# Side-chain swaps in a nanobody against VapI

A helix-borne glutamine, whose amide can both give and accept hydrogen bonds, marks this site on VapI, a plasmid maintenance system antidote protein from Micrococcales. Every structure and outcome here comes from a predictive model, and real binding may differ.

Target sequence: MPNRNGSTLLDRTVAGEVRAEIARHRDVSVSHIAEALDIRRATLSARLNGHVPFSPSLLSDVAQLLGTSASALTARAEALIANSDRASA

Starting nanobody: EVQLVESGGGQVETGGSLRLSCQASGSVSSISMMAWFRQRPGKEREFVATILFLSGRKTYGSSVKGRFTISRDNAKSTVYLQMNSLKPEDTAVYYCYANTPEGQSWGQGTQVTVSS

Co-folded model of the target and the binder:
């Protein structure tokens, strides 16, 4: 079985980018997103907090609702990890 | 930037139907989703329906599920809300909403009044 706790560093970094994107939308809350996607708030919160990874489809749906894309959020997360690995200054 | 214009609002009897339209213009190729919200008298603006452009996923607020249908005309940057089995509680100003990488856009709103 792949990781049953569900979170790698990439998974947690992606969750962080989703949280950051939500914060950029002054009129959007976690509850509004959960309602707009017809999912339980607890289901969404578990992904946002990094306890469970976003599935590709859920990440894409959340990203679209936020005006962006799963590919853009994932690319931002990968860039952050790459920069952290280079943290020498 | 994206501009949104709603149409199709009006007065209808309980049990009736209305169809709202929202025409998007401007930088429409960047739109990732469109939605309908409503503001009932004395209430906060609330979610009604959304359509995600990539997946085609449609979702609905619990109070309208089964009665309202959101749809999109791919050839026109237009989204529709078919409202059936209307109730007095559906009386509200209905707003079209779109999101893009550059930010969110709202329409001016269209009044729907459902009489007893």
């Amino acid at each position: 079985m792949p990781n049953r706790n569900g979170s790698t560093l990439l998974d947690r970094t992606v969750a962080g980018e989703v949280r950051a994107e939500i914060a950029r939308h002054r009129d959007v809350s976690v509850s509004h997103i959960a309602e707009a996607l017809d999912i339980r708030r607890a289901t969404l919160s578990a992904r946002l907090n990094g306890h469970v990874p976003f599935s590709p489809s859920l990440l894409s749906d959340v990203a679209q609702l936020l005006g962006t894309s799963a590919s853009a959020l994932t690319a931002r997360a990968e860039a952050l990890i790459a920069n952290s690995d280079r943290a020498s200054a | 930037e994206v501009q949104l214009v709603e149409s199709g609002g009006g007065q209808v009897e309980t049990g009736g139907s209305l169809r709202l339209s929202c025409q998007a213009s401007g930088s429409v190729s960047s739109i990732s989703m469109m939605a309908w919200f409503r503001q009932r008298p004395g209430k906060e603006r609330e979610f009604v329906a959304t359509i995600l452009f990539l997946s085609g996923r449609k979702t609905y607020g619990s109070s309208v599920k089964g009665r309202f249908t959101i749809s999109r005309d791919n050839a026109k940057s237009t989204v529709y809300l078919q409202m059936n089995s209307l109730k007095p509680e559906d009386t509200a100003v209905y707003y079209c909403y779109a999101n893009t990488p550059e930010g969110q856009s709202w329409g001016q709103g269209t009044q729907v009044t459902v009489s007893s």

Numbering runs sequentially along each chain, without an antibody scheme. The glutamine is target Gln64, which the binder surrounds with Ser32 and Met33 of CDR1 and residues 52 to 54 of CDR2. Binder Arg57 and Lys65 form salt bridges with target Asp61 and Asp38, respectively. All swaps are in the binder, and each mutant is compared with the incumbent, the best design so far.

## Threonine in place of Ser32, leucine in place of Glu102

Predicted binding is greatly improved, and this mutant becomes the incumbent. Thr32 keeps serine's hydrogen bond to the target's Gln64 backbone and adds contact with Gly67, plausibly through its extra methyl. Binder Thr50 also gains contact with target Ala36. CDR3 position 102 makes no lasting contact before or after, but neither swap can be credited alone.

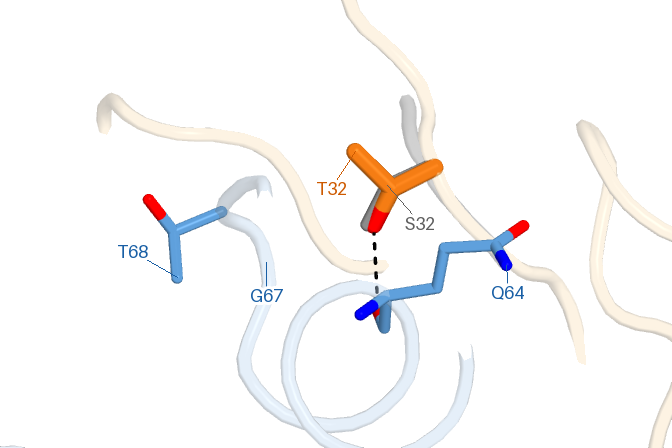
Threonine in place of Ser32 near target Gln64, Gly67 and Thr68, with the old side chain gray, the new one orange and target residues blue. Here and below, any dashes link polar atoms that lie close in one sampled model; only those that persist from model to model count as bonds in the text.

## Isoleucine in place of Leu52, phenylalanine in place of Thr100, aspartate in place of Pro101

Predicted affinity decreases. Ile52 still lies against target Asp61, Gln64 and Leu65, and CDR3 positions 100 and 101 still only graze Gly67. Binder Phe53 loses its backbone hydrogen bond to Gln64, perhaps because branching next door shifts the loop.

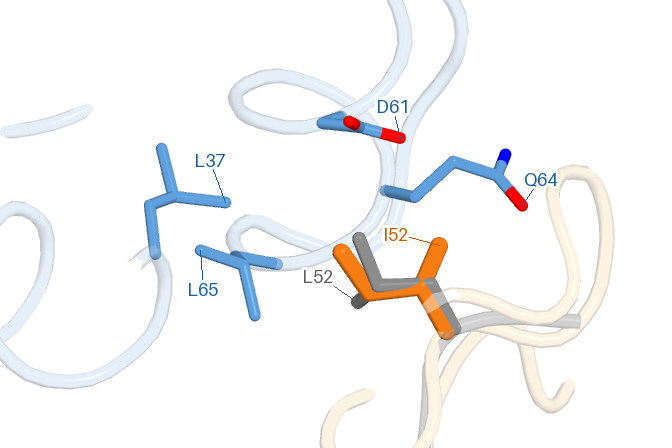
Isoleucine in place of Leu52, with target Leu37, Asp61, Gln64 and Leu65.

## Leucine in place of Met33

This mutant is far less likely to bind, by the model, which cannot place it reliably. Met33 rests against target Gln64 and Leu65. Leucine is also hydrophobic, so the fit probably depends on methionine's slender, flexible shape.

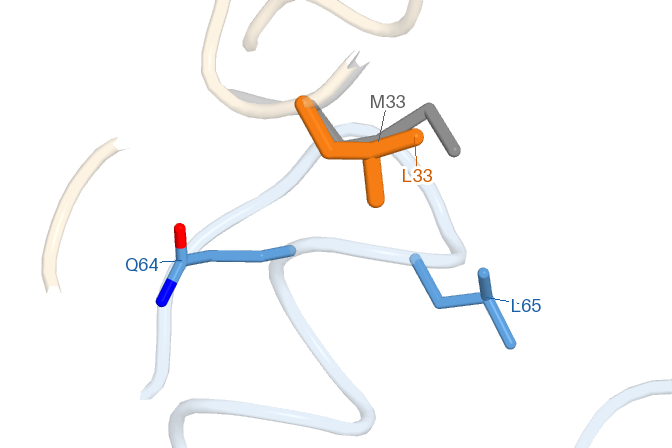
Leucine in place of Met33, with target Gln64 and Leu65.

## Tyrosine in place of Pro101

Predicted affinity increases, and the swap is kept. Proline only brushes target Gly67, whereas tyrosine forms a backbone-to-backbone hydrogen bond with it and leans on Thr68. Proline lacks a backbone NH, so replacing it may help supply the bond. Binder Gln104 also comes to rest against target His25.

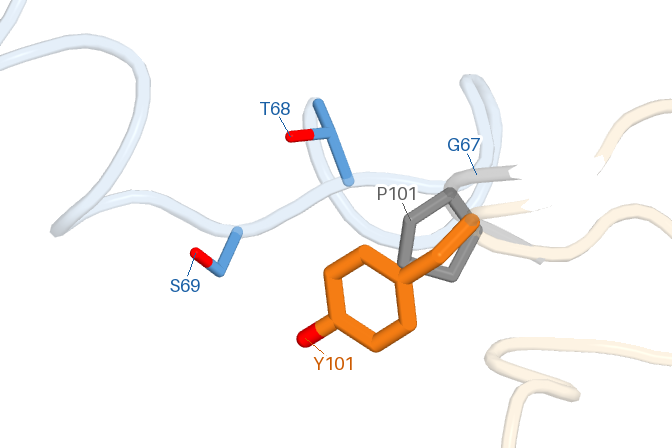
Tyrosine in place of Pro101, with target Gly67, Thr68 and Ser69.

## Lysine in place of Thr59

Predicted binding is sharply reduced. In CDR2, Thr59 hydrogen-bonds to the target's Ala36 backbone and touches Ala36, Leu37 and Asp38. Lysine loses the bond and the Asp38 contact, despite its complementary charge. Binder Ser55 and Arg57 also lose hydrogen bonds, suggesting that a short hydroxyl side chain helps seat the whole loop.

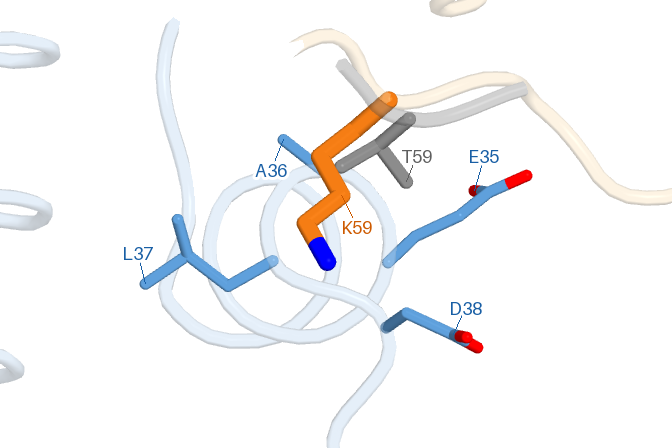
Lysine in place of Thr59, with target Glu35, Ala36, Leu37 and Asp38.

## Leucine in place of Thr32, isoleucine in place of Phe53, tyrosine in place of Leu54

Predicted affinity falls steeply, and no dependable pose emerges. All three original residues hydrogen-bond to target Gln64. Losing the hydroxyl at 32 or crowding the glutamine at 54 could be responsible.

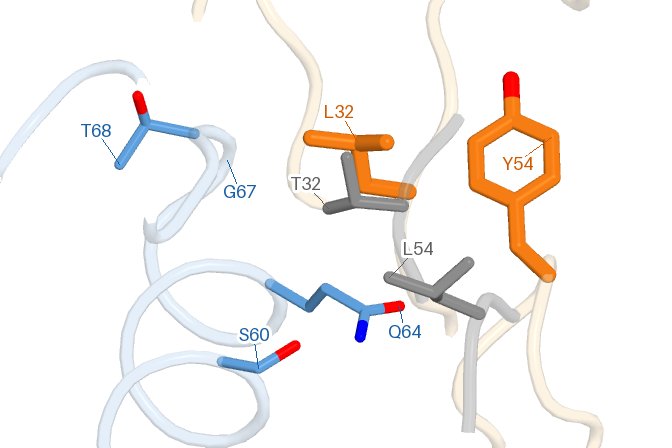
Leucine in place of Thr32 and tyrosine in place of Leu54, with target Ser60, Gln64, Gly67 and Thr68.

## Glutamate in place of Thr32, asparagine in place of Leu54, alanine in place of Gln104

The model rates this mutant much less likely to bind and leaves its position uncertain. Glutamate would be a poor partner for a backbone carbonyl at target Gln64, asparagine removes a hydrophobic neighbor of that residue, and alanine may not reach target His25. Their effects cannot be separated.

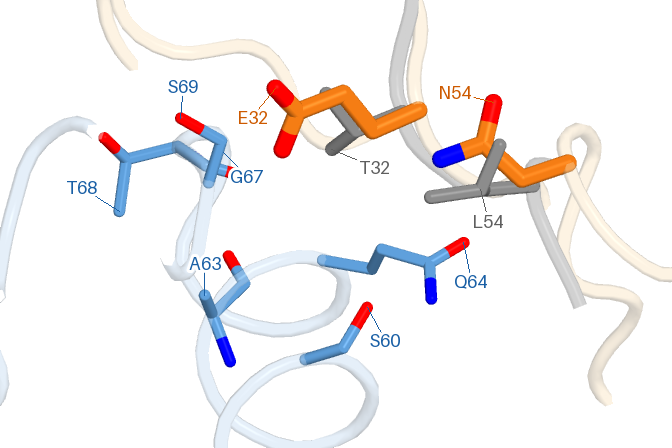
Glutamate in place of Thr32 and asparagine in place of Leu54, laid onto the incumbent's pose near target Gln64 and Gly67.

## Tyrosine in place of Leu52, serine in place of Thr59, isoleucine in place of Tyr101

A large reduction in predicted binding follows, without a trustworthy pose. Tyrosine may be too bulky for leucine's space against target Asp61, Gln64 and Leu65. Serine retains a hydroxyl, so this mutant says little about the bond at 59.

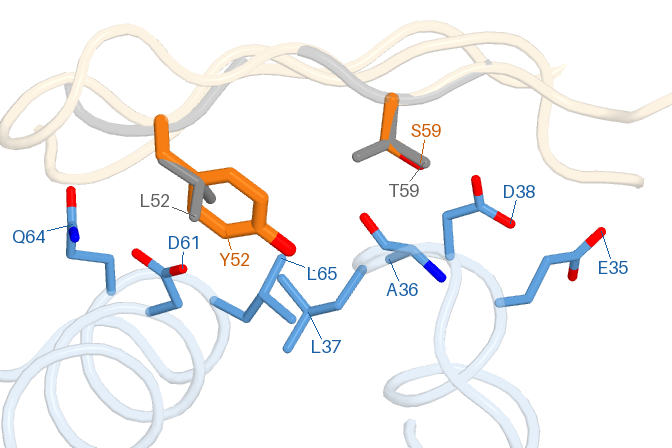
Tyrosine in place of Leu52 and serine in place of Thr59, laid onto the incumbent's pose near target Ala36, Asp61, Gln64 and Leu65.

## Isoleucine in place of Thr32, tyrosine in place of Phe53, leucine in place of Thr100

Predicted affinity decreases greatly, and the complex is again unsettled. Isoleucine branches like threonine but has no hydroxyl for the target's Gln64 backbone. Every mutant lacking that hydroxyl has had an uncertain pose, though each carries other swaps.

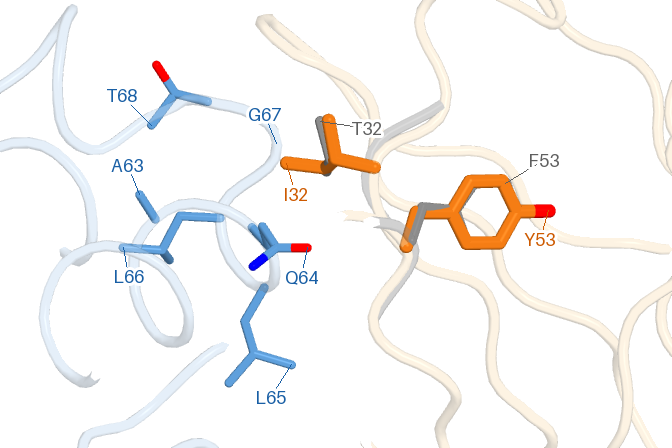
Isoleucine in place of Thr32 and tyrosine in place of Phe53, laid onto the incumbent's pose near target Gln64, Leu65 and Gly67.

## Isoleucine in place of Leu54, valine in place of Thr59, valine in place of Tyr101

Predicted binding is much reduced. Ile54 preserves the contacts with target Gln64, and Val101 keeps the Gly67 bond but loses Thr68. Val59, threonine's shape without its hydroxyl, gives up the Ala36 bond and the Asp38 contact. Binder Phe47 and Thr50 also leave Ala36, so this edge appears to loosen.

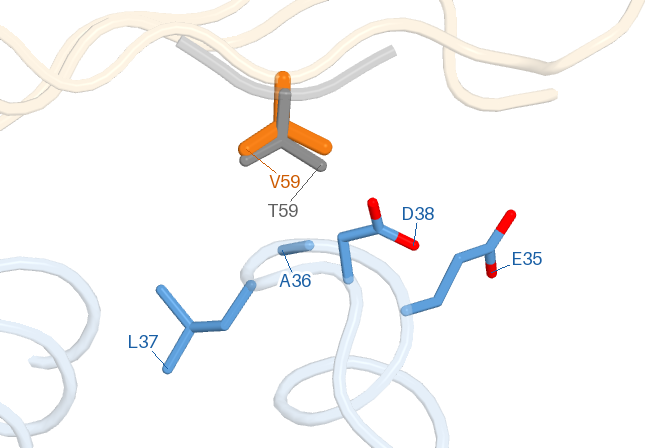
Valine in place of Thr59, with target Glu35, Ala36, Leu37 and Asp38.

## Serine in place of Thr32, serine in place of Asn99, methionine in place of Tyr101

By the model, binding is far less likely. In CDR3, Asn99 hydrogen-bonds to target His25 and the backbones of Leu65 and Leu66. Serine bonds to the Leu65 and Gly67 backbones but misses His25 and Leu66, perhaps for lack of reach. Ser32 loses its Gly67 contact, while Met101 reproduces tyrosine's contacts.

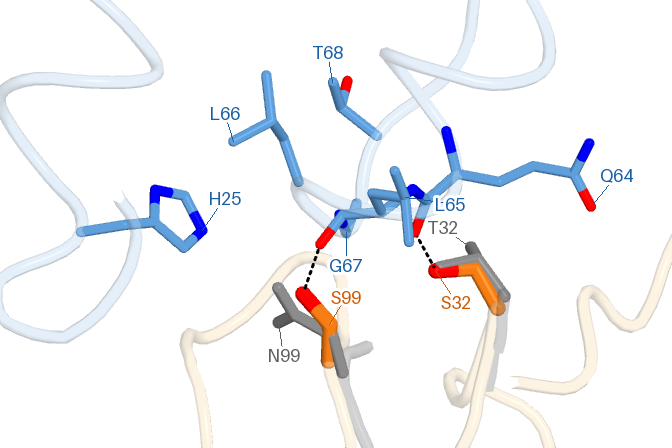
Serine in place of both Asn99 and Thr32, with target His25 and Gln64 through Thr68.

## Serine in place of Thr32, leucine in place of Phe53, arginine in place of Gln104

Predicted affinity drops substantially, although positions 32 and 53 keep their contacts. Arg104 trades contact with target His25 for a salt bridge to Asp27, and binder Asn99 loses its His25 bond. The new charge pair may not repay those losses.

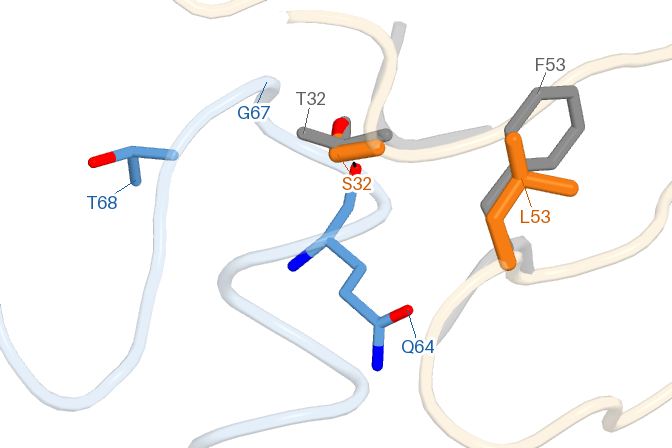
Serine in place of Thr32 and leucine in place of Phe53, with target Gln64, Gly67 and Thr68.

## Lysine in place of Ser55, isoleucine in place of Thr59

Predicted binding is heavily reduced. Ser55 hydrogen-bonds to target Asp61 and, through its backbone, to Gln64, while lysine finds no stable partner. Ile59 loses the Ala36 bond, as lysine and valine did there. Binder Trp106 gains a bond to target Asp27, apparently too little to compensate.

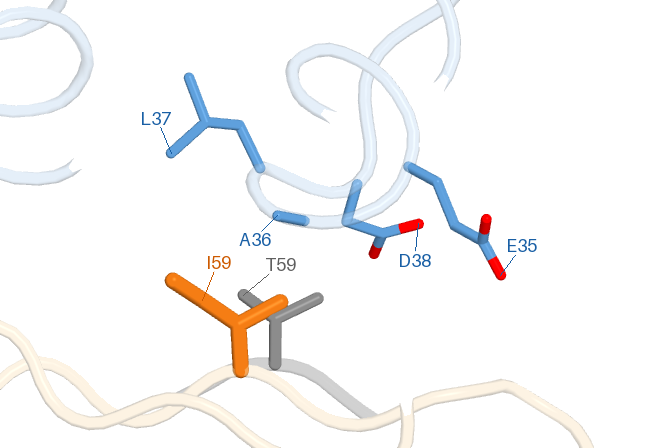
Isoleucine in place of Thr59, with target Glu35, Ala36, Leu37 and Asp38.

## Threonine in place of Leu54, valine in place of Asn99

This mutant is much less likely to bind, by the model. Thr54 adds a hydrogen bond to target Gln64, but Val99 merely touches Leu66, and binder Gln104 leaves His25. Losing asparagine's hydrogen bonds is the likelier cause.

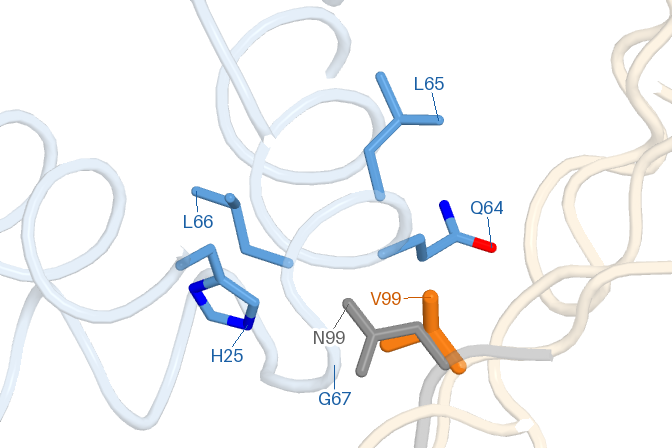
Valine in place of Asn99, with target His25 and Gln64 through Gly67.

## Asparagine in place of Gly56, serine in place of Thr100, proline in place of Gln104

Predicted binding is improved, and all three swaps are carried forward. CDR2 position 56 still has no persistent contact, and Ser100 still just skims target Gly67. Pro104 gives up target His25, and binder Asn99 no longer rests against Leu66. The contacts do not explain the gain.

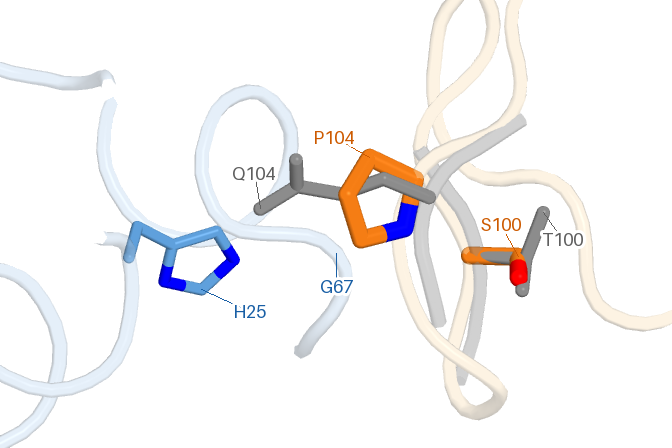
Proline in place of Gln104 and serine in place of Thr100, with target His25 and Gly67.

## Glutamine in place of Ser55, isoleucine in place of Tyr101

Predicted binding is essentially unchanged, so the incumbent stays. Gln55 loses the bond to target Asp61, and Ile101 loses Thr68 while keeping the Gly67 backbone bond. Neither lost contact seems indispensable.

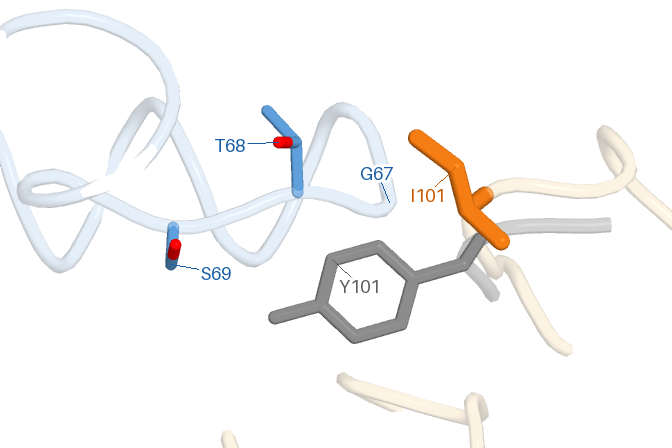
Isoleucine in place of Tyr101, with target Gly67, Thr68 and Ser69.

## Phenylalanine in place of Thr50, isoleucine in place of Asn99

Predicted affinity decreases sharply. In CDR2, Phe50 keeps target Ala36 and reaches Leu65, while binder Met33 loses both Gln64 and Leu65, possibly displaced by the ring. Ile99 touches target Leu66 and Gly67 but cannot make asparagine's side-chain bonds to His25 and Leu65.

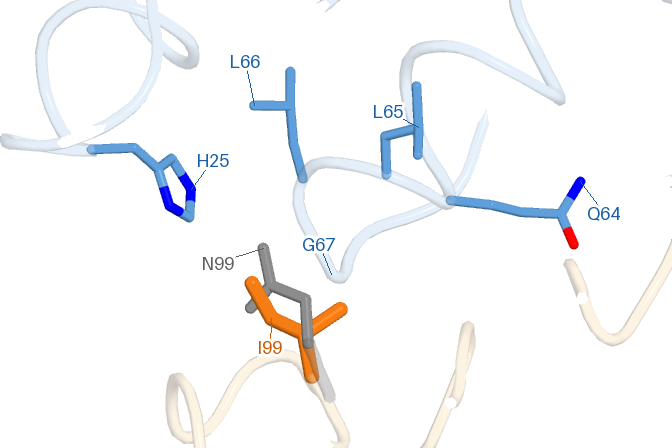
Isoleucine in place of Asn99, with target His25 and Gln64 through Gly67.

## What VapI asks of a binder

The best design carries Thr32, Asn56, Ser100, Tyr101, Leu102 and Pro104. It is predicted to bind far better than the start, with a confidently modelled interface.

Final nanobody: EVQLVESGGGQVETGGSLRLSCQASGSVSSITMMAWFRQRPGKEREFVATILFLSNRKTYGSSVKGRFTISRDNAKSTVYLQMNSLKPEDTAVYYCYANSYLGPSWGQGTQVTVSS

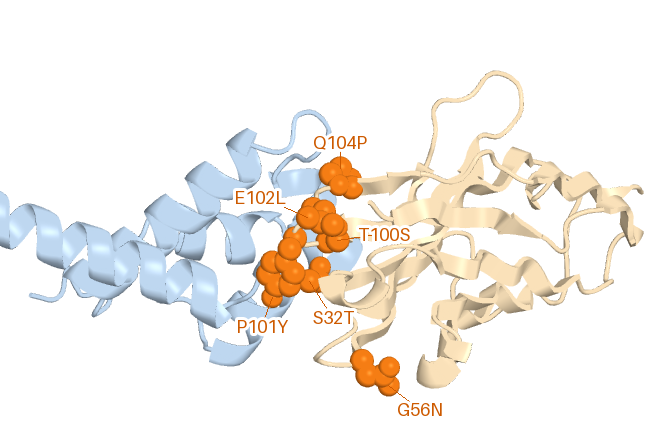
The final complex, with the target pale blue, the binder pale orange and side chains that differ from the start as orange spheres.

The predictions favor a close hydrophobic fit around target Gln64 and Leu65, provided by binder Met33, Leu52 and Leu54, with compact polar side chains bonding to the target's backbone. These are Thr32 for Gln64, Thr59 for Ala36, and Asn99 for Leu65 and also His25. At binder position 101 they favor tyrosine over proline, and its backbone bond to target Gly67 appears to matter more than its ring. The binder's Arg57 and Lys65 salt bridges and Phe47 contacts remain in the final design, but those residues are never swapped.

Single swaps argue against leucine at binder position 33 and lysine at 59. Less directly, combined swaps argue against removing the hydroxyl at 32 or 59, replacing Asn99, or putting aromatic bulk at 50, 52 or 54.